Engineer: What is the target?

Analyst: It is the nucleoid-associated protein A2290_00525 from Saganbacteria, or possibly one domain of it. The site is a largely hydrophobic surface formed by helices and a loop near the C-terminus. Every structure and outcome here is computed, not measured.

Engineer: The target sequence is MVFGNLGNMGNMMKQAMEMQKNLKRIKDELKHARYDSEEGGVSVVVNGDMEIQEIKIPTGIDERRLEDTVKKAVNKALKKAKDDAAGKLKNITGGMSIPGLT

The starting nanobody, numbered sequentially rather than by an antibody scheme, is QVQLVESGGGLVQAGGSLRLSCAASGSVNFLLSRGWYRQAPGKQRELVAAITSGGSTNYADSVKGRFTISRDNAKNTVYLQMNSLKPGDTAVYYCNLNGILDFELVNYWGQGTQVTVSS

A model of the two together, with the target as the first chain:
């Protein structure tokens, strides 16, 4: 029972439904979002589900540093994806009345 | 899935103290709040204390100054320190977790632990 008194149940149900709708919208937005990065000529694109969409490695790249460069590019793109998801969730939760806390 | 297990309830004399614990197993993607509710026979379940993921706390007026909610993130456990207990504090105490899992709101409750305060 996350809600307060029975008299407030209708309003709390509306808030929960709106929150659920917003979470679904954000999930869909993140699934279709693309986050790109570039490191040492290597470019990477990931989506909001943290799936790599592209890796492009140019010809003539220094093979001695290639593995490190690819790792850095991937982690940079993933960080952008994580930060965007966290920001969107923070905006939703920051404006919401949490049962038991207001 | 999250499971919540309360402990620390029991029989205590008025004026005494108890510390309730609520261990959580499992996790959510984003924790919103954890809390303690209580229900006495014939009464509705009421909020006792809550703590947000950011550390903000809220207390029922009837327990302010006597009860303290706290948490240990390493143990995934929240506590309710109950001091200066009164017979009116007698109830089943339930812990609660609200969060977001897989972009859905989730709410979990423990089984409850009995607190009985004798005069």
């Amino acid at each position: 029972m996350v809600f307060g008194n029975l008299g407030n149940m209708g309003n709390m149900m509306k808030q929960a439904m709106e929150m659920q709708k917003n979470l679904k919208r954000i999930k869909d937005e993140l699934k279709h979002a693309r986050y790109d990065s570039e490191e040492g000529g290597v470019s990477v694109v990931v989506n909001g589900d943290m799936e790599i969409q592209e890796i492009k490695i140019p010809t003539g790249i220094d093979e001695r540093r290639l593995e490190d460069t690819v790792k850095k590019a991937v982690n940079k793109a993933l960080k952008k994806a994580k930060d965007d998801a966290a920001g969107k969730l923070k905006n939703i939760t920051g404006g919401m009345s949490i049962p038991g806390l207001t | 899935q999250v499971q919540l297990v309360e402990s620390g309830g029991g029989l205590v004399q008025a004026g005494g103290s108890l510390r309730l614990s609520c261990a959580a197993s499992g996790s959510v993607n984003f924790l919103l709040s954890r809390g303690w509710y209580r229900q006495a026979p014939g009464k509705q379940r009421e909020l006792v204390a809550a703590i947000t993921s950011g550390g903000s706390t809220n207390y029922a007026d009837s327990v302010k100054g006597r009860f303290t909610i706290s948490r240990d993130n390493a143990k995934n456990t929240v506590y309710l320190q109950m001091n200066s207990l009164k017979p009116g504090d007698t109830a089943v105490y339930y812990c609660n977790l609200n969060g977001i899992l897989d972009f859905e709101l989730v709410n979990y409750w423990g089984q409850g632990t009995q607190v009985t305060v004798s005069s």

The first variant changes A to N at position 50 in CDR2 and N to H at position 98 in CDR3. What happens?

Analyst: The starting design has no reliable placement on the target, so neither old residue has known contacts. Predicted affinity stays about level. The placement remains uncertain, and neither mutation is kept.

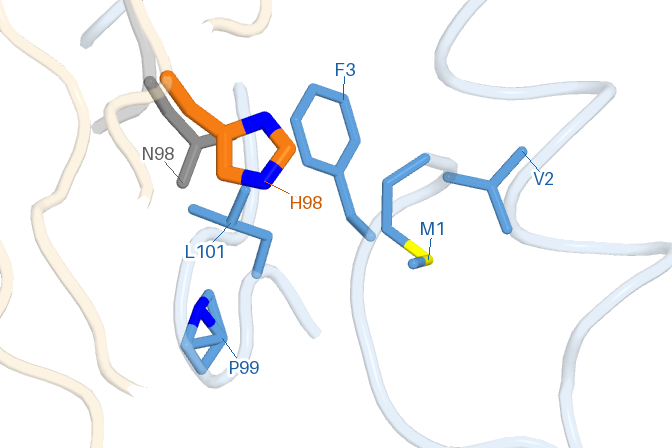
N to H at position 98 near target M1, V2, F3, P99 and L101, with the old side chain gray, the new one orange and target residues blue. Dashes in these pictures mark polar contacts in a single prediction; the text goes by what most predictions agree on, which may be fewer bonds.

Engineer: What about A to P at position 50 and F to P at position 103 in CDR3?

Analyst: Again, there are no trustworthy contacts to start from. Predicted affinity falls, with the binder still unplaced. Proline restricts the backbone and removes its amide hydrogen, which might hurt at either position.

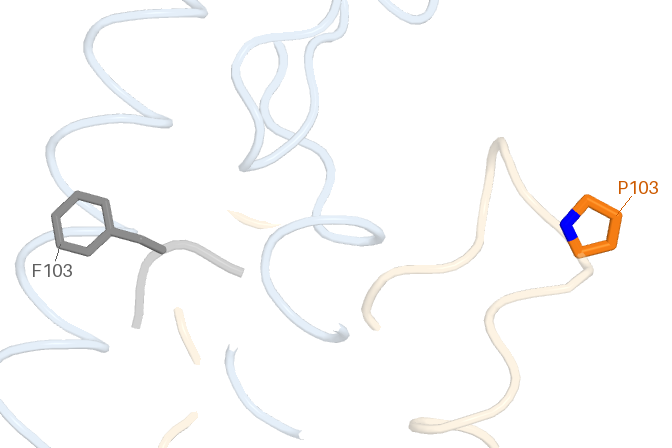
F to P at position 103, with the old binder laid onto the new pose and no target residue close enough to draw.

Engineer: And F to W at position 103 with E to T at position 104?

Analyst: Neither CDR3 residue has established partners beforehand. Predicted affinity rises, making this the best design so far. A credible pose appears: W103 lies against target L23, I26, K27, L30, A85 and L89, and its backbone hydrogen-bonds to target Q20. T104 only grazes target Q20 and L23. The broad indole plausibly suits this hydrophobic patch between helices, though the two mutations share the credit.

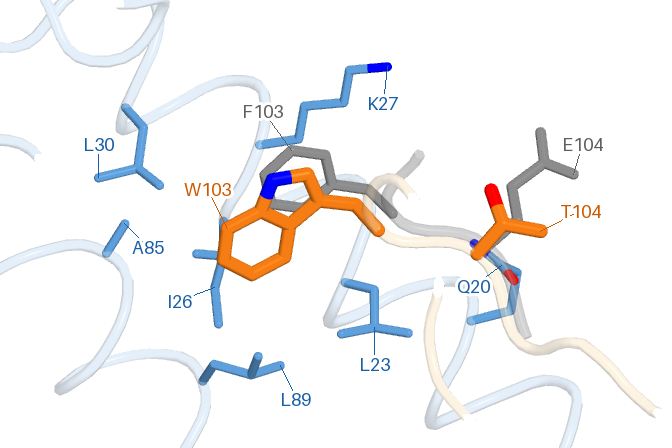
F to W at position 103 and E to T at position 104, with target Q20, L23, I26, K27, L30, A85 and L89.

Engineer: Building on that, what about L to H at position 32 in CDR1 and N to I at position 58 in CDR2?

Analyst: L32 rests against target M19, T93 and I98, while N58 hydrogen-bonds to the backbone of target L101. Predicted affinity falls, and the pose becomes unreliable. Histidine may be too polar or the wrong shape for leucine's place, and isoleucine's side chain cannot hydrogen-bond.

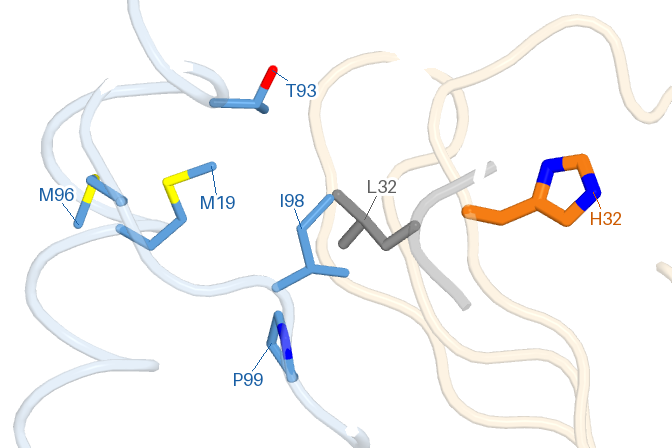
L to H at position 32, with target M19, T93, M96, I98 and P99.

Engineer: Suppose we change W to F at position 103 and T to L at position 104?

Analyst: W103 covers the patch between helices, and T104 skims its edge. The result is a fall in predicted affinity. F103 keeps the backbone hydrogen bond but no longer reaches target I26 or A85, while L104 adds no contact. Binder S33 and N58 also lose target L101, and binder I100 loses target L89. The smaller ring probably fills the patch less well, although L104 may contribute.

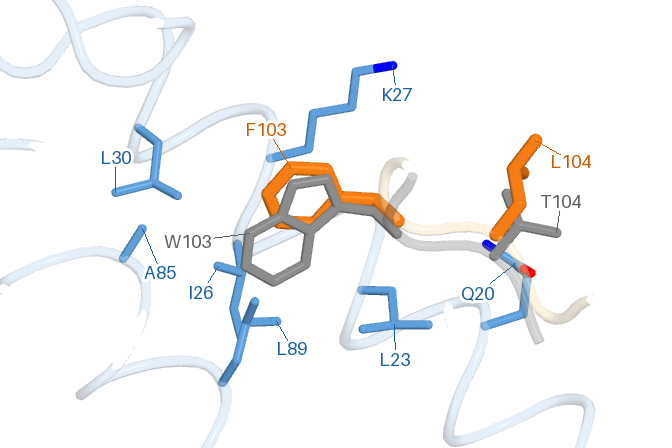
W to F at position 103 and T to L at position 104, with target Q20, L23, I26, K27, L30, A85 and L89.

Engineer: How about F to W at position 30 in CDR1 and D to G at position 102 in CDR3?

Analyst: Binder F30 contacts target L89 and T93, and D102 forms a salt bridge with target K27. Predicted affinity falls sharply, leaving no dependable pose. Tryptophan may crowd the helix, while glycine removes the charge pair and could loosen the loop.

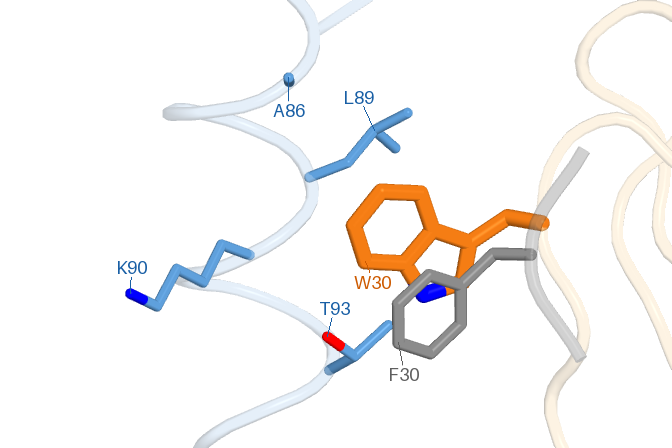
F to W at position 30, with target A86, L89, K90 and T93.

Engineer: What does L to F at position 32 do alongside L to E at position 105 in CDR3?

Analyst: L32 meets target M19, T93 and I98. L105 sits against target A16, M19 and L23, with a backbone hydrogen bond to target Q20. There is a large fall in predicted affinity, and the binder cannot be placed with confidence. A carboxylate on that nonpolar surface is probably costly, and the ring at 32 may fit poorly too.

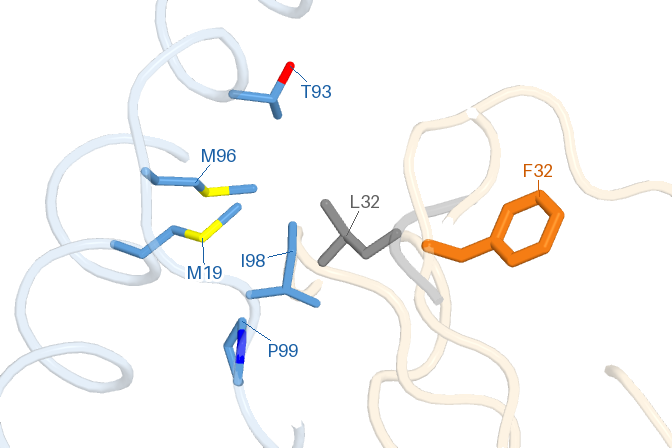
L to F at position 32, with the variant laid onto the earlier design's pose and target M19, T93, M96, I98 and P99 drawn.

Engineer: And L to V at position 32 with N to T at position 107 in CDR3?

Analyst: L32 has those same partners, and N107 just brushes target M1. Predicted affinity falls, with the pose in doubt. Valine may be too short. Polar, larger and smaller replacements all fare worse, suggesting that leucine's shape matters at 32, though each comes with another mutation.

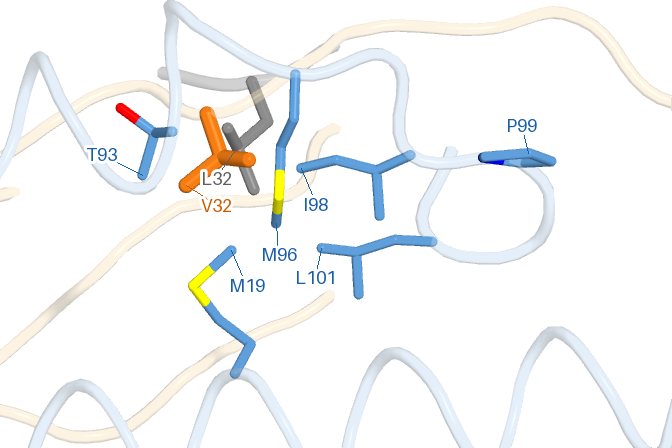
L to V at position 32, with target M19, T93, M96, I98, P99 and L101.

Engineer: Consider S to R at position 33 in CDR1 and L to I at position 105.

Analyst: S33 touches target L101, and L105 lies along the helix bearing target A16, M19 and L23. Predicted affinity falls steeply, and no clear pose survives. Arginine brings bulk and charge beside a hydrophobic residue, while isoleucine branches closer to the backbone than leucine. Either could spoil the fit.

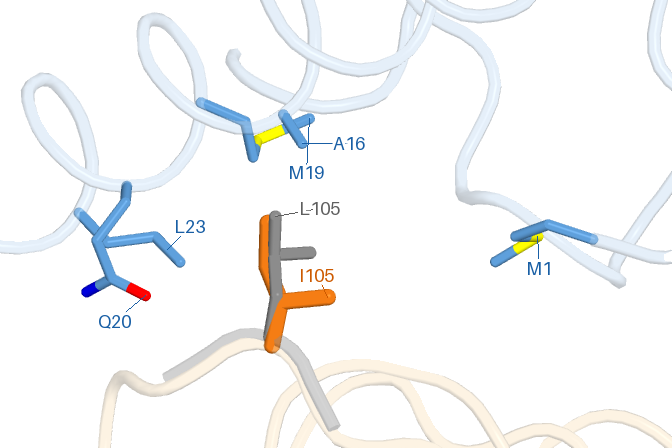
L to I at position 105, with target M1, A16, M19, Q20 and L23.

Engineer: What if L to I at position 105 comes with I to L at position 100 in CDR3?

Analyst: I100 contacts target M19, L23 and L89, sharing the first two with binder L105. Here too predicted affinity falls a long way, without a trustworthy pose. The swap preserves size and hydrophobicity, so shape is the likely issue. Isoleucine at 105 is common to both setbacks, making it a suspect.

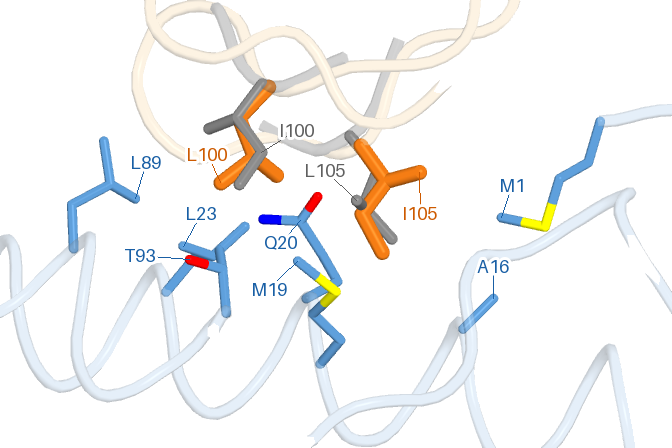
L to I at position 105 and I to L at position 100, with the variant laid onto the earlier design's pose and target M1, A16, M19, Q20, L23, L89 and T93 drawn.

Engineer: In CDR1, what about N to D at position 29 and F to L at position 30?

Analyst: N29 has no consistent partner, and F30 leans on target L89 and T93. Predicted affinity rises, and both mutations join the best design so far. The pose shifts: D29 grazes target L89, and binder L30 keeps that contact but leaves target T93. A smaller side chain at 30 may let the binder seat better, but the contacts alone do not explain the gain.

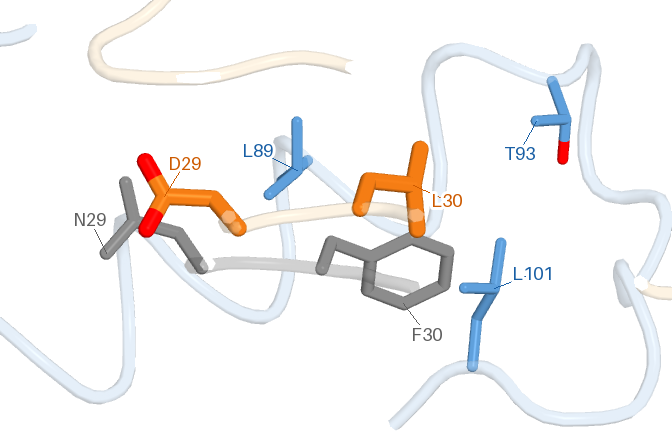
F to L at position 30 and N to D at position 29, with target L89, T93 and L101.

Engineer: From there, take G to S at position 54 in CDR2 and I to Y at position 100.

Analyst: G54 makes no lasting contact, while I100 now nestles against target L23 and L89. Predicted affinity falls heavily, and the placement turns uncertain. Tyrosine may be too large for the space between those leucines, though serine could also alter the CDR2 turn.

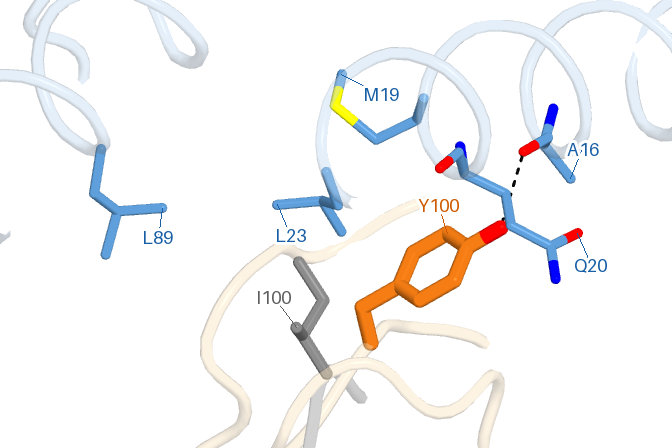
I to Y at position 100, with target A16, M19, Q20, L23 and L89.

Engineer: How does D to V at position 29 fare with N to Y at position 98?

Analyst: D29 lightly touches target L89, and N98 has no regular partner. Predicted affinity falls. In a shifted pose, V29 has no stable contact, Y98 meets target P99, and binder L47 and N58 reach target G100 and L101, respectively. These added loop contacts do not explain the decline; losing the aspartate might.

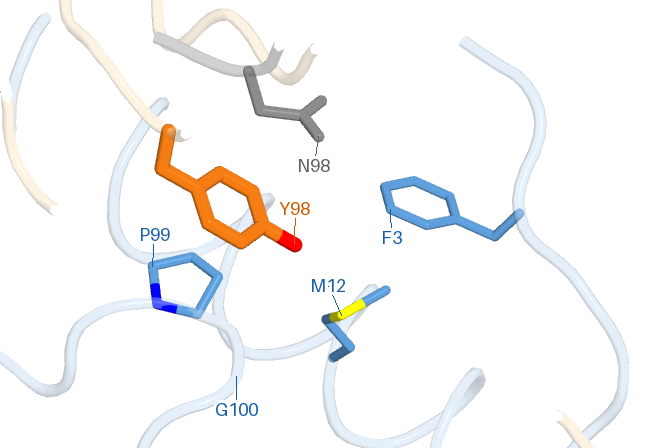
N to Y at position 98, with target F3, M12, P99 and G100.

Engineer: And S to G at position 53 in CDR2 with T to Y at position 104?

Analyst: S53 has no persistent contact, and T104 is at the fringe of target Q20 and L23. A large fall in predicted affinity follows, with no convincing pose. Such slight contacts explain little, but a bulky ring might disturb neighboring W103 and L105, or glycine might loosen CDR2.

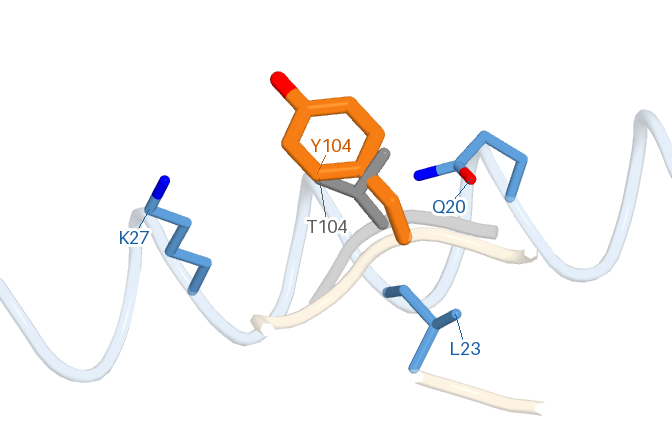
T to Y at position 104, with target Q20, L23 and K27.

Engineer: What about A to N at position 50, this time with I to V at position 100?

Analyst: A50 does not reliably reach the target, and I100 contacts target L23 and L89. Predicted affinity rises, so this becomes the best design so far. V100 keeps both leucines, and N50 brushes target G100 and L101. As the pose shifts, binder L32 gains target L101 and binder T52 gains target T102, while the salt bridge from D102 to target K27 disappears. Valine's smaller branched side chain may let the binder settle toward the target loop, or N50 may encourage that move.

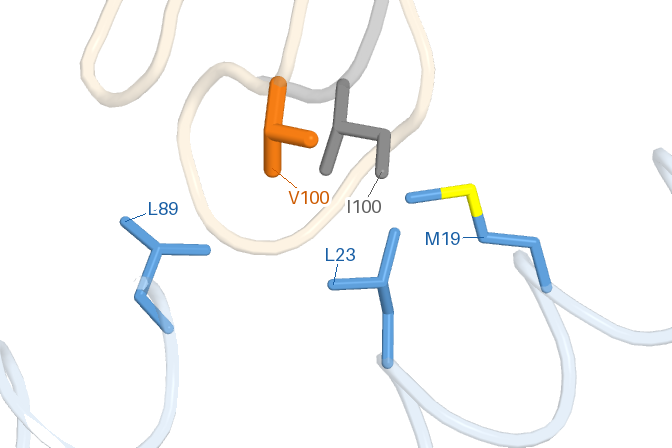
I to V at position 100, with target M19, L23 and L89.

Engineer: On that design, what follows from R to M at position 34 in CDR1 and N to H at position 98?

Analyst: R34 has no sustained contact, and N98 now rests on target L101. Predicted affinity is essentially unchanged, so neither mutation is kept. M34 stays uninvolved, and H98 keeps the same partner. The D102 salt bridge returns without evident benefit, suggesting that it is dispensable.

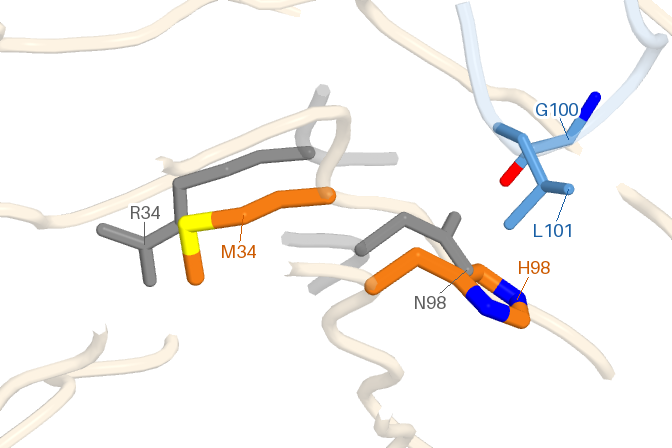
N to H at position 98 and R to M at position 34, with target G100 and L101.

Engineer: What about N to I at position 98 and L to G at position 105?

Analyst: N98 touches target L101. L105 covers target A16, M19, Q20 and L23, with its backbone bonded to Q20. Predicted affinity falls drastically, and the pose is no longer credible. Glycine removes the whole packing side chain, a likely cost, though I98 may also hurt.

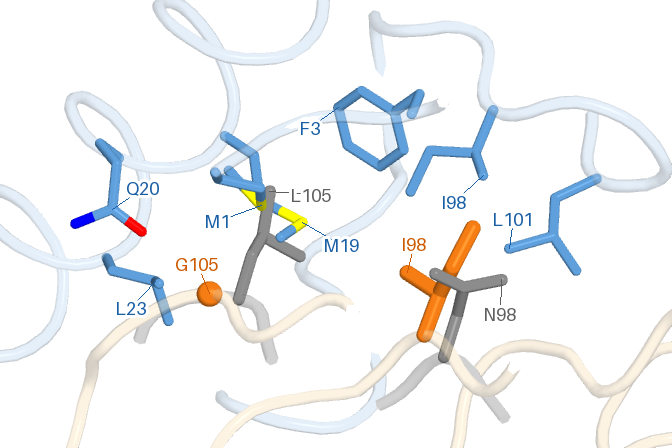
L to G at position 105 and N to I at position 98, with target M1, F3, M19, Q20, L23, I98 and L101.

Engineer: And D to N at position 29 with N to L at position 98?

Analyst: D29 skims target L89, and N98 lies against target L101. Predicted affinity falls by a wide margin. The pose moves: N29 has no firm partner, L98 retains target L101, binder L30 gains target T93, and S33 loses target L101. These modest changes hardly explain so large an effect. Aspartate at 29, a compact polar residue at 98, or both may matter indirectly.

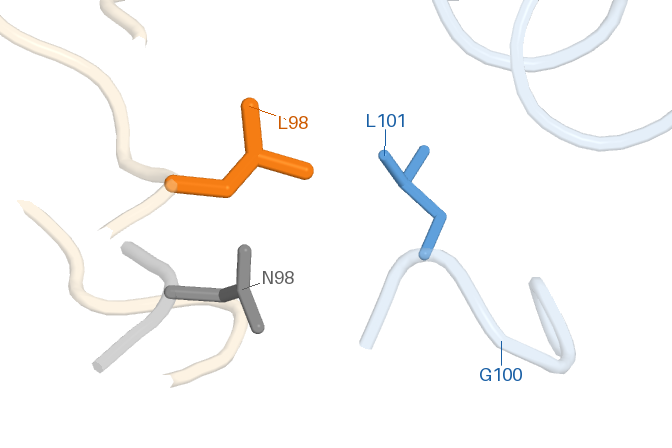
N to L at position 98, with target G100 and L101.

Engineer: Which design is best overall?

Analyst: The one carrying D29, L30, N50, V100, W103 and T104. Its predicted affinity is far above the starting design's, though the modelled interface is only moderately confident. Its sequence is QVQLVESGGGLVQAGGSLRLSCAASGSVDLLLSRGWYRQAPGKQRELVANITSGGSTNYADSVKGRFTISRDNAKNTVYLQMNSLKPGDTAVYYCNLNGVLDWTLVNYWGQGTQVTVSS

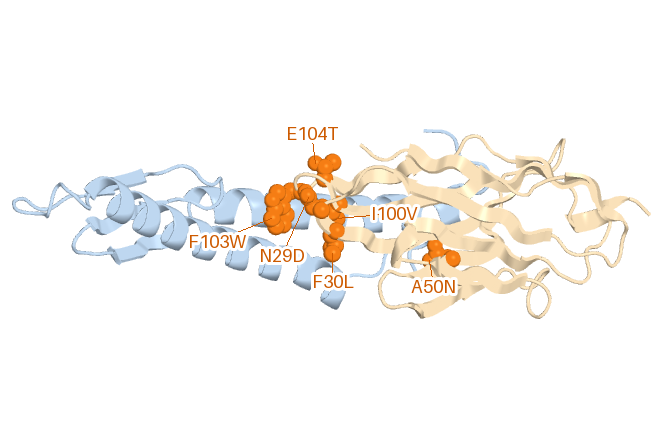
The whole final complex, with the target pale blue, the binder pale orange and side chains that differ from the start as orange spheres.

Engineer: So what does this target want from a binder?

Analyst: The predictions favor a well-shaped hydrophobic CDR3 against the helices: tryptophan at 103 over target L23, I26, K27, L30 and L89, leucine at 105 along target A16, M19 and L23, and compact valine at 100 against target L23 and L89. The backbone at 103 and 105 hydrogen-bonds to target Q20. Binder L30 also covers target L89, while binder L32, S33 and N98 surround target L101, and T52 meets target T102.

They also favor keeping D29, N50 and T104, despite their slight contacts. They disfavor bulkier residues at 30, 33, 100 and 104, a smaller ring or proline at 103, strongly hydrophobic residues at 98, and every replacement tried for leucine at 32 or 105. Since the mutations come in pairs, each single-position preference remains an inference.